Changing a nanobody against a bacterial DUF6036 domain-containing protein

The target is a bacterial DUF6036 domain-containing protein: MLPDLPRLAEHLAAEGLRYVLVGGLAVMIHGGTRITQDADIAVAFDLENRRRLVEALRPLNPRPMRLASGAAWEWDEKRIRAPWTIFATDAGRLDLIVRLPGVDDGFEGLYQRSEWREADGVRVRLASIDDLLAMKREADRDKDRDDVRQLRAIQRILNEG

The starting nanobody, numbered sequentially rather than by an antibody scheme, is: EVQLVESGGGLVQPGGSLRLSCAASGRTDGVTITGWYRQAPGKGRELVAGIVTDNGDTGYADSVKGRFTISRDNAKNTLYLQMNSLRPEDTAVYYCAFYQQLLKRGYFVLTVYWGQGTLVTVSS

Backbone model:
């Protein structure tokens, strides 16, 4: 339930930018019933990709979840940090994920197994179900166990068809 | 295609109540999540409340938890938002959204349908 997925996807379609949609929103796009307020994206951590990400997101006014009144704030590539960072944006709350527990070959393997998918009239780079399962099993919270059940059910439906 | 029509908005005093309705028509098979969003002037659209079709699980924004209640009438294909203890900061255009998941070519395709919005103004 991201309030402005088309707007977010439009900016993430910037040339050369590499990301993969993961987390609860990715489960939903695969066919799950997860209600979430956040978009979780895995991002390549090299300097070039971080610079591309900074420029692509600038129109959405990224800002820290908490900022003291009058504090200086500048959106730049140093704000994208491991293992993850969360920002408020005009398109909703965005979690930029650098470390990928459960994905042994890191972002490059995640990206190679991911695919473009149409969601809400826009194209998003969507993590494979297998990679989502790996990450959810590593997290192993109550909501992750629910997501695992849903993803396995989805796989069965897709294999029958 | 799904057509959504919101109603029930209006002017109300702080502390008052309103009930929003979202009537759905058209092809509603495959709708998995329905919800309410709002957009205040100069701000982005934000989630207010959502409900899962199959099991009735709900989610609320922290700012409305305890004051707003989402519900569905499946027989009428209608989504409701009961808004109690309204505050001036609840002033916004409220939109309903239906999330439809249809199986196509080996994967689910998500389409989100939006209503045109109904204005809620909370003012003394």
């Amino acid at each position: 339930m991201l309030p402005d997925l088309p707007r977010l996807a439009e900016h993430l379609a910037a040339e050369g930018l590499r990301y993969v949609l993961v987390g609860g929103l990715a489960v939903m796009i695969h066919g799950g019933t997860r209600i979430t307020q956040d978009a979780d994206i895995a991002v390549a951590f090299d300097l070039e990709n971080r610079r591309r990400l900074v420029e692509a997101l600038r129109p959405l006014n990224p800002r820290p979840m908490r900022l003291a009144s009058g504090a200086a704030w500048e959106w730049d590539e140093k704000r994208i940090r491991a293992p993850w960072t969360i920002f408020a944006t005009d398109a909703g709350r965005l979690d930029l994920i650098v470390r990928l527990p459960g994905v042994d070959d890191g972002f490059e393997g995640l990206y190679q197994r991911s695919e473009w998918r149409e969601a809400d009239g826009v194209r998003v780079r969507l993590a494979s179900i297998d990679d989502l399962l790996a990450m959810k099993r590593e997290a192993d919270r109550d909501k992750d166990r629910d997501d695992v059940r849903q993803l396995r059910a989805i796989q069965r439906i897709l294999n029958e068809g | 295609e799904v057509q959504l029509v919101e109603s029930g908005g209006g002017l109300v005093q702080p502390g008052g109540s309103l009930r929003l309705s979202c009537a759905a028509s058209g092809r509603t098979d495959g709708v998995t999540i329905t919800g309410w969003y709002r957009q205040a002037p100069g701000k982005g659209r934000e989630l207010v409340a959502g409900i899962v079709t199959d099991n009735g699980d709900t989610g609320y924004a922290d700012s409305v938890k305890g004051r707003f209640t989402i519900s569905r009438d499946n027989a009428k294909n209608t989504l409701y938002l009961q808004m109690n203890s309204l505050r001036p900061e609840d002033t916004a255009v409220y939109y309903c959204a239906f999330y439809q998941q249809l199986l196509k070519r080996g994967y689910f395709v998500l389409t989100v349908y939006w209503g045109q919005g109904t204005l809620v103004t909370v003012s003394s």

None of these binders has been made or tested, so all structures and binding effects are predictions.

1. In the binder's CDR3, Tyr99 rests against the target's Met1 and Met28. What does changing Tyr99 to Trp do to binding? Result: predicted binding becomes weaker, and the starting design remains the current lead. Trp keeps Met28 but trades Met1 for Leu2, so the larger ring may fit the target's N-terminus less well.

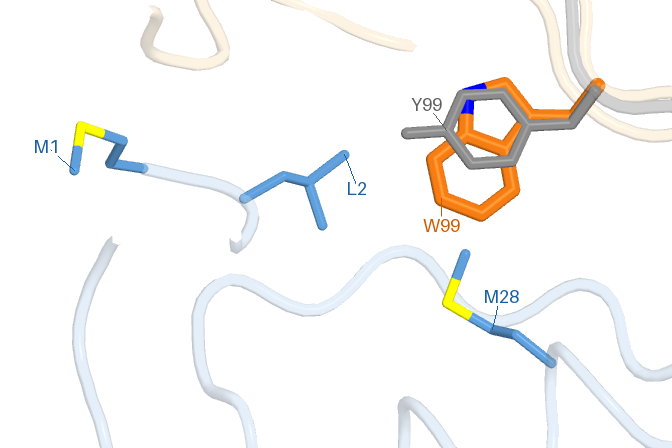
Tyr99 to Trp, with the old side chain gray, the new one orange, and target Met1, Leu2 and Met28 blue. These views use one predicted model apiece and draw its polar contacts as dashes; only those that persist from model to model count as bonds in the text.

2. The binder's Gly59, in CDR2, only grazes target Ile35. Briefly, how does Gly59 to Met affect binding? Result: it improves predicted binding, and this candidate becomes the current lead. Met lies along target Ile35, Thr36 and Gln37, while binder Tyr37 picks up target Leu2. A flexible, nonpolar side chain probably covers loop surface that glycine cannot reach.

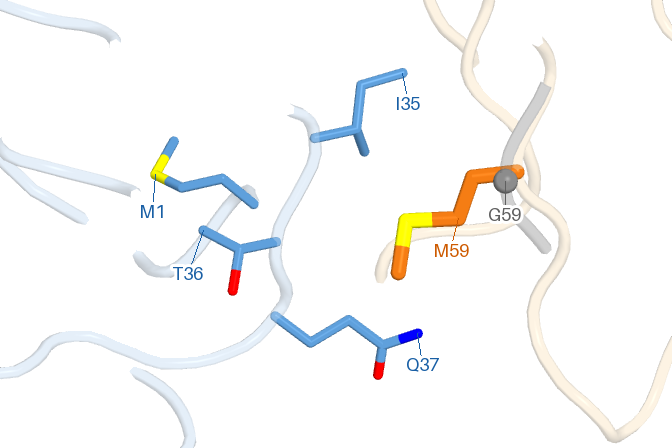
Gly59 to Met, with target Met1, Ile35, Thr36 and Gln37.

3. The binder's Val112, in CDR3, touches target Asp120 and hydrogen-bonds to it through its own backbone. Would you say Val112 to Lys tends to improve or spoil binding? Result: it is predicted to spoil it. Lys keeps both contacts and adds a salt bridge to Asp120, and binder Gln101 gains a hydrogen bond to the backbone of target Gly32. These gains do not explain the loss, though removing water from around a charge may cost more than the pairing returns.

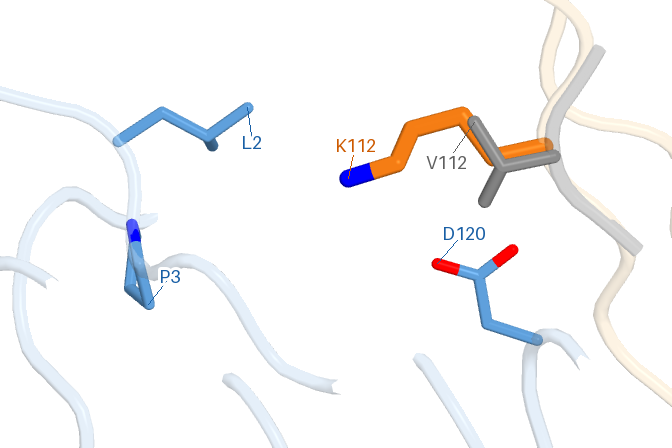
Val112 to Lys, with target Leu2, Pro3 and Asp120.

4. The binder's Gly106, in CDR3, just brushes Leu158 on a target helix. In your view, does Gly106 to His make the binder stick better? Result: no, predicted binding stays roughly where it was, and Gly stays. His makes the same glancing contact, so its ring seems to find no partner.

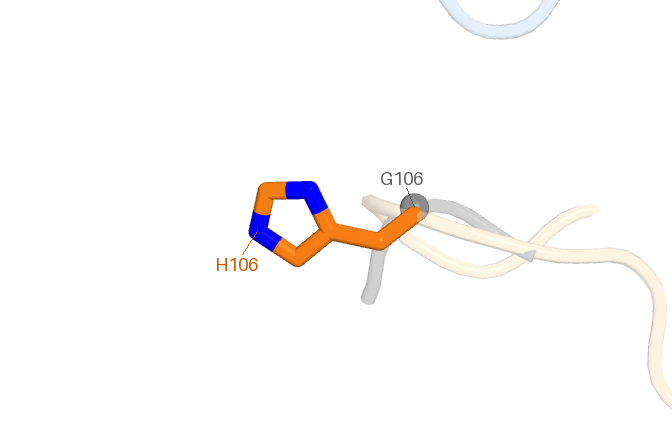
Gly106 to His, with no target residue near enough to draw.

5. Return to the binder's Val112, which sits against target Asp120 and shares a hydrogen bond with it. How would you characterise the effect of Val112 to Tyr? Result: strongly unfavourable, as predicted binding suffers badly. Tyr touches target Leu2 and Asp120, but its backbone hydrogen bond is gone. Elsewhere, binder Gln101 bonds to the backbone of target Gly32, and binder Leu110 meets target Ile29. The bulky ring may push the backbone out of place; together with Lys, it suggests that this position needs a compact residue.

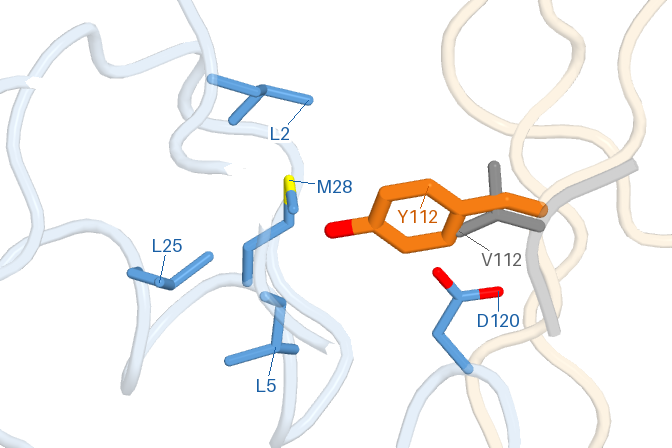
Val112 to Tyr, with target Leu2, Leu5, Leu25, Met28 and Asp120.

6. The binder's Tyr107, in CDR3, leans on Arg117 in a target strand. What consequence does Tyr107 to Ala have? Result: essentially none is predicted for binding, and the current lead keeps Tyr. Ala only skims target Arg117 and Leu158, which suggests that the ring's contact is worth little.

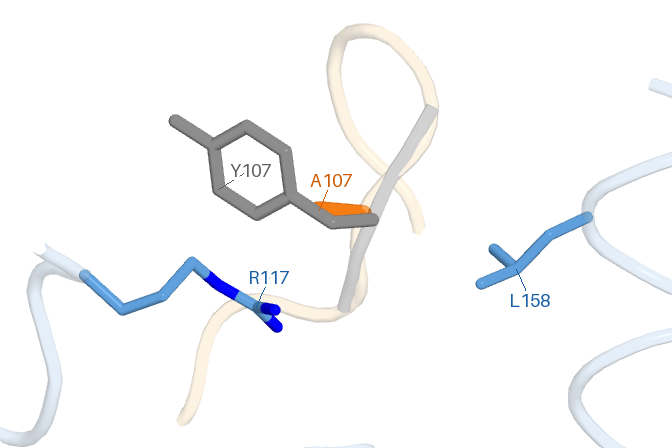
Tyr107 to Ala, with target Arg117 and Leu158.

7. The binder's Gly50, in CDR2, scarcely reaches target Ile35. In short, what does Gly50 to Ala do? Result: it has no clear effect on predicted binding and is not kept. The new methyl group settles against Ile35, while binder Tyr37 loses target Leu2. The gain and the loss may cancel.

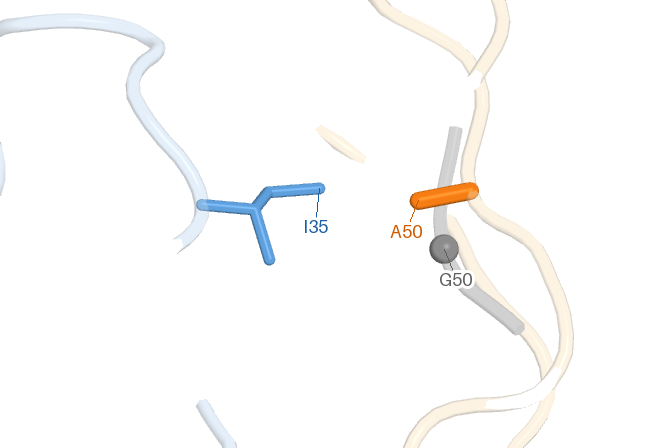
Gly50 to Ala, with target Ile35.

8. In the current lead, Tyr99 contacts target Met1, Leu2 and Met28. Can you tell whether Tyr99 to Arg improves or spoils binding? Result: it spoils predicted binding. Arg holds on to Met28 alone. A charged group probably suits these nonpolar neighbours poorly, and, like Trp, it gives up Met1.

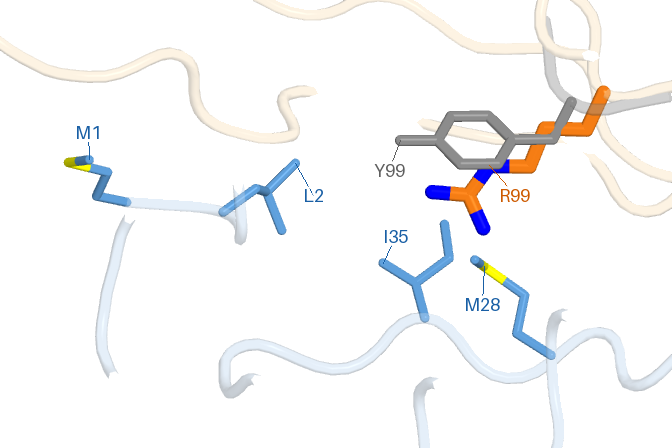
Tyr99 to Arg, with target Met1, Leu2, Met28 and Ile35.

9. The binder's Lys104, in CDR3, has no lasting contact with the target. Does Lys104 to Arg make the binder hold more tightly? Result: no, computed binding stays about level, and Lys remains. Arg finds no regular partner either, and binder Tyr37 slips off target Leu2. Exchanging positive charges away from the contact surface seems to matter little.

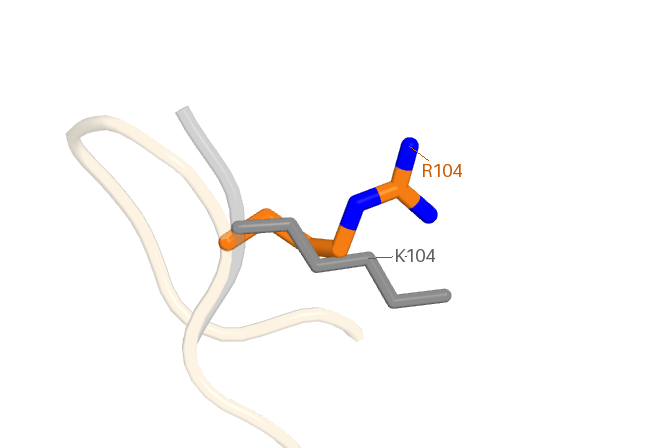
Lys104 to Arg, with no target residue close enough to show.

10. Consider again the binder's Gly106, at the fringe of target Leu158. How would you describe the effect of Gly106 to Arg? Result: neutral, with predicted binding about the same and the current lead unchanged. Arg hardly meets Leu158, although the backbone of binder Phe108 gains a hydrogen bond to target Arg117. As with His, the side chain probably faces mostly solvent.

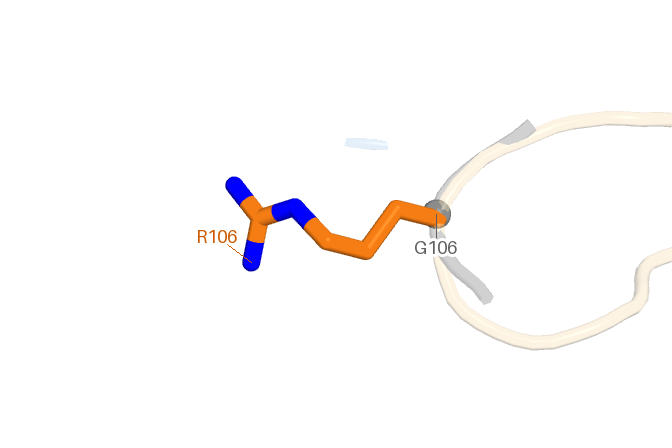
Gly106 to Arg, with no target residue within drawing range.

11. The binder's Ile33, in CDR1, nestles against target Met28, Thr33 and Ile35. What follows for binding from Ile33 to Tyr? Result: binding is predicted to weaken. Tyr retains only Ile35. The ring may be too large to sit close against the target loop at Thr33.

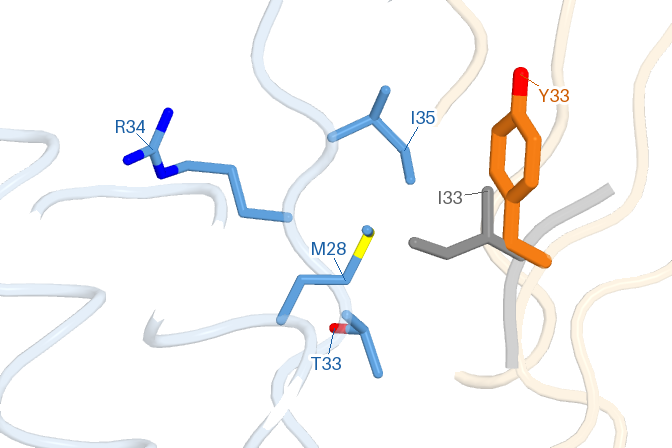
Binder Ile33 to Tyr, with target Met28, Thr33, Arg34 and Ile35.

12. The binder's Phe108, in CDR3, lies among target His30, Gly31, Ile154, Ile157 and Leu158. Briefly, what does Phe108 to Asp do to binding? Result: it severely impairs predicted binding. This candidate cannot be placed reliably on the target, so its contacts are unknown. The likely cause is that a short, charged side chain cannot replace an aromatic ring on a largely hydrophobic patch formed by helices.

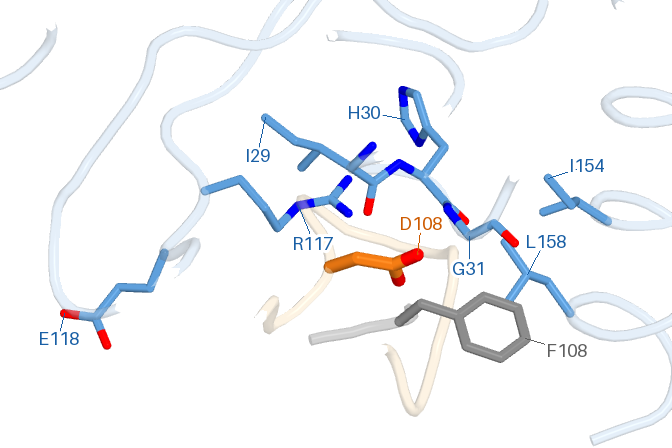
Phe108 to Asp, laid onto the earlier design's pose, with target residues including His30, Gly31, Ile154 and Leu158.

13. The binder's Gln101, in CDR3, hydrogen-bonds to the backbone of target Met28 and touches target Gly31. Would you expect Gln101 to Val to help or harm binding? Result: it harms predicted binding greatly. Val still touches Gly31, but its side chain cannot form a hydrogen bond, which probably leaves the backbone of Met28 without an important partner.

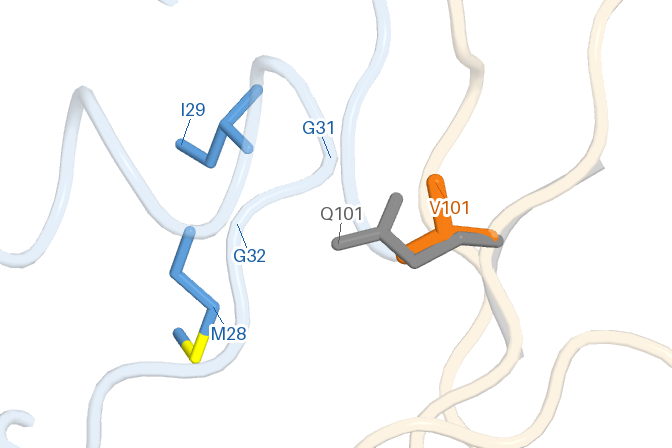
Gln101 to Val, with target Met28, Ile29, Gly31 and Gly32.

14. The binder's Ile51, in CDR2, makes only faint contact with target Ile35. Do you think Ile51 to Val makes the binder stick better? Result: no, modelled binding hardly moves, and Ile stays. Val is just as marginal to Ile35, so the missing carbon probably contributes little at the interface.

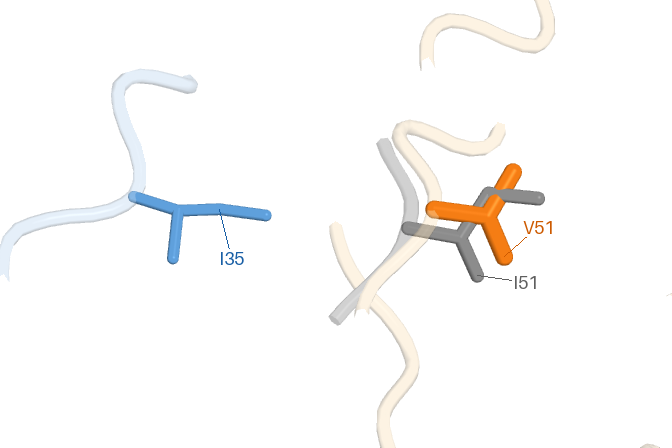
Ile51 to Val, with target Ile35.

15. The binder's Ile33 still rests on target Met28, Thr33 and Ile35. How would you characterise Ile33 to Thr? Result: favourable, as predicted binding improves, and the change joins Met59 in the current lead. The new Thr keeps Ile35, gives up Met28 and hydrogen-bonds to the backbone of the target's Thr33. Unlike Tyr, it is small and branched like Ile, which probably lets its hydroxyl reach the loop without crowding it.

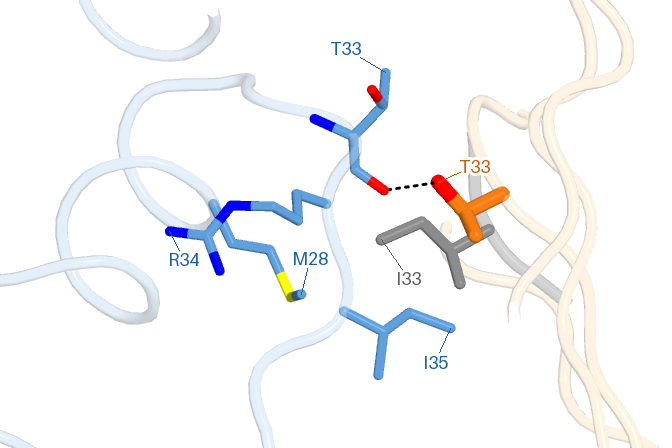
Binder Ile33 to Thr, with target Met28, Thr33, Arg34 and Ile35.

16. The binder's Gln101 still bonds to the backbone of target Met28 and lies against target Gly31. What consequence does Gln101 to His have? Result: predicted binding becomes stronger, and this candidate takes over as the current lead. His preserves both contacts, including the hydrogen bond that Val loses, and binder Leu110 now reaches target Ile29. The stiffer ring may hold its hydrogen-bond donor in place more readily than flexible Gln.

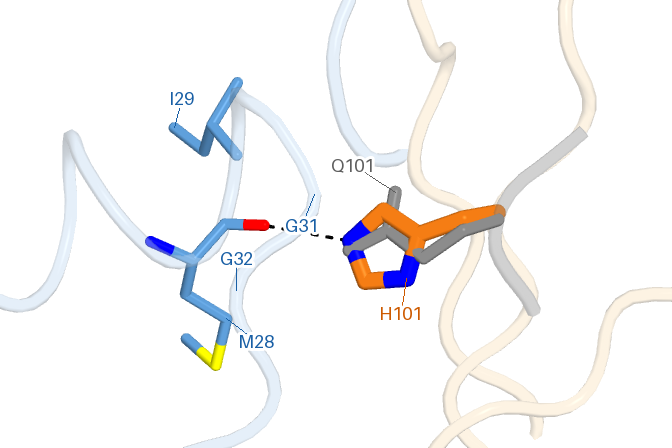
Gln101 to His, with target Met28, Ile29, Gly31 and Gly32.

The best design combines Ile33 to Thr, Gly59 to Met and Gln101 to His. It is predicted to bind far better than the starting nanobody, and its interface is modelled with confidence.

Its sequence is: EVQLVESGGGLVQPGGSLRLSCAASGRTDGVTTTGWYRQAPGKGRELVAGIVTDNGDTMYADSVKGRFTISRDNAKNTLYLQMNSLRPEDTAVYYCAFYQHLLKRGYFVLTVYWGQGTLVTVSS

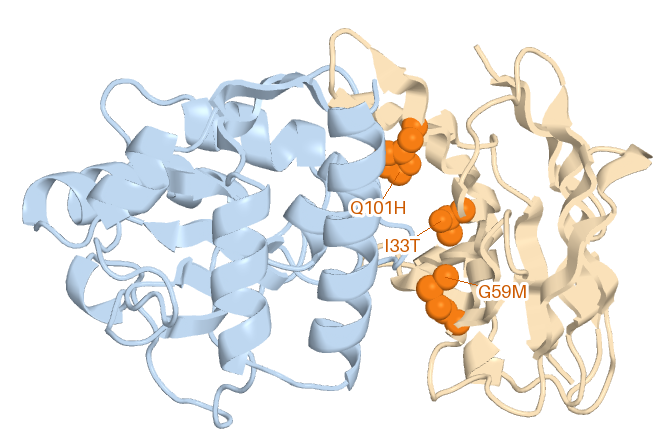
The whole final complex, with the target pale blue, the binder pale orange and the changed side chains as orange spheres.

So what does this target want from a binder? In CDR3, the predictions favour Phe108 on the hydrophobic patch around target Ile154, Ile157 and Leu158, and a hydrogen-bond donor at binder position 101, preferably His, for the backbone of target Met28. They prefer the binder's Tyr99 beside Met28 and its compact Val112, whose backbone joins that of Leu110 in bonding to target Asp120. Along the target loop from Thr33 to Gln37, they favour a small hydroxyl-bearing residue at binder position 33 and a flexible nonpolar one at 59, both touching target Ile35 in the final model.

The predictions argue against Asp at binder position 108, losing the donor at 101, Trp or Arg at 99, Lys or Tyr at 112, and a large ring at 33. They are largely indifferent to the changes tried at 50, 51, 104, 106 and 107. An added contact, even a salt bridge, is not enough by itself: the predictions favour side chains that fit the available space and preserve or add hydrogen bonds to the target's backbone.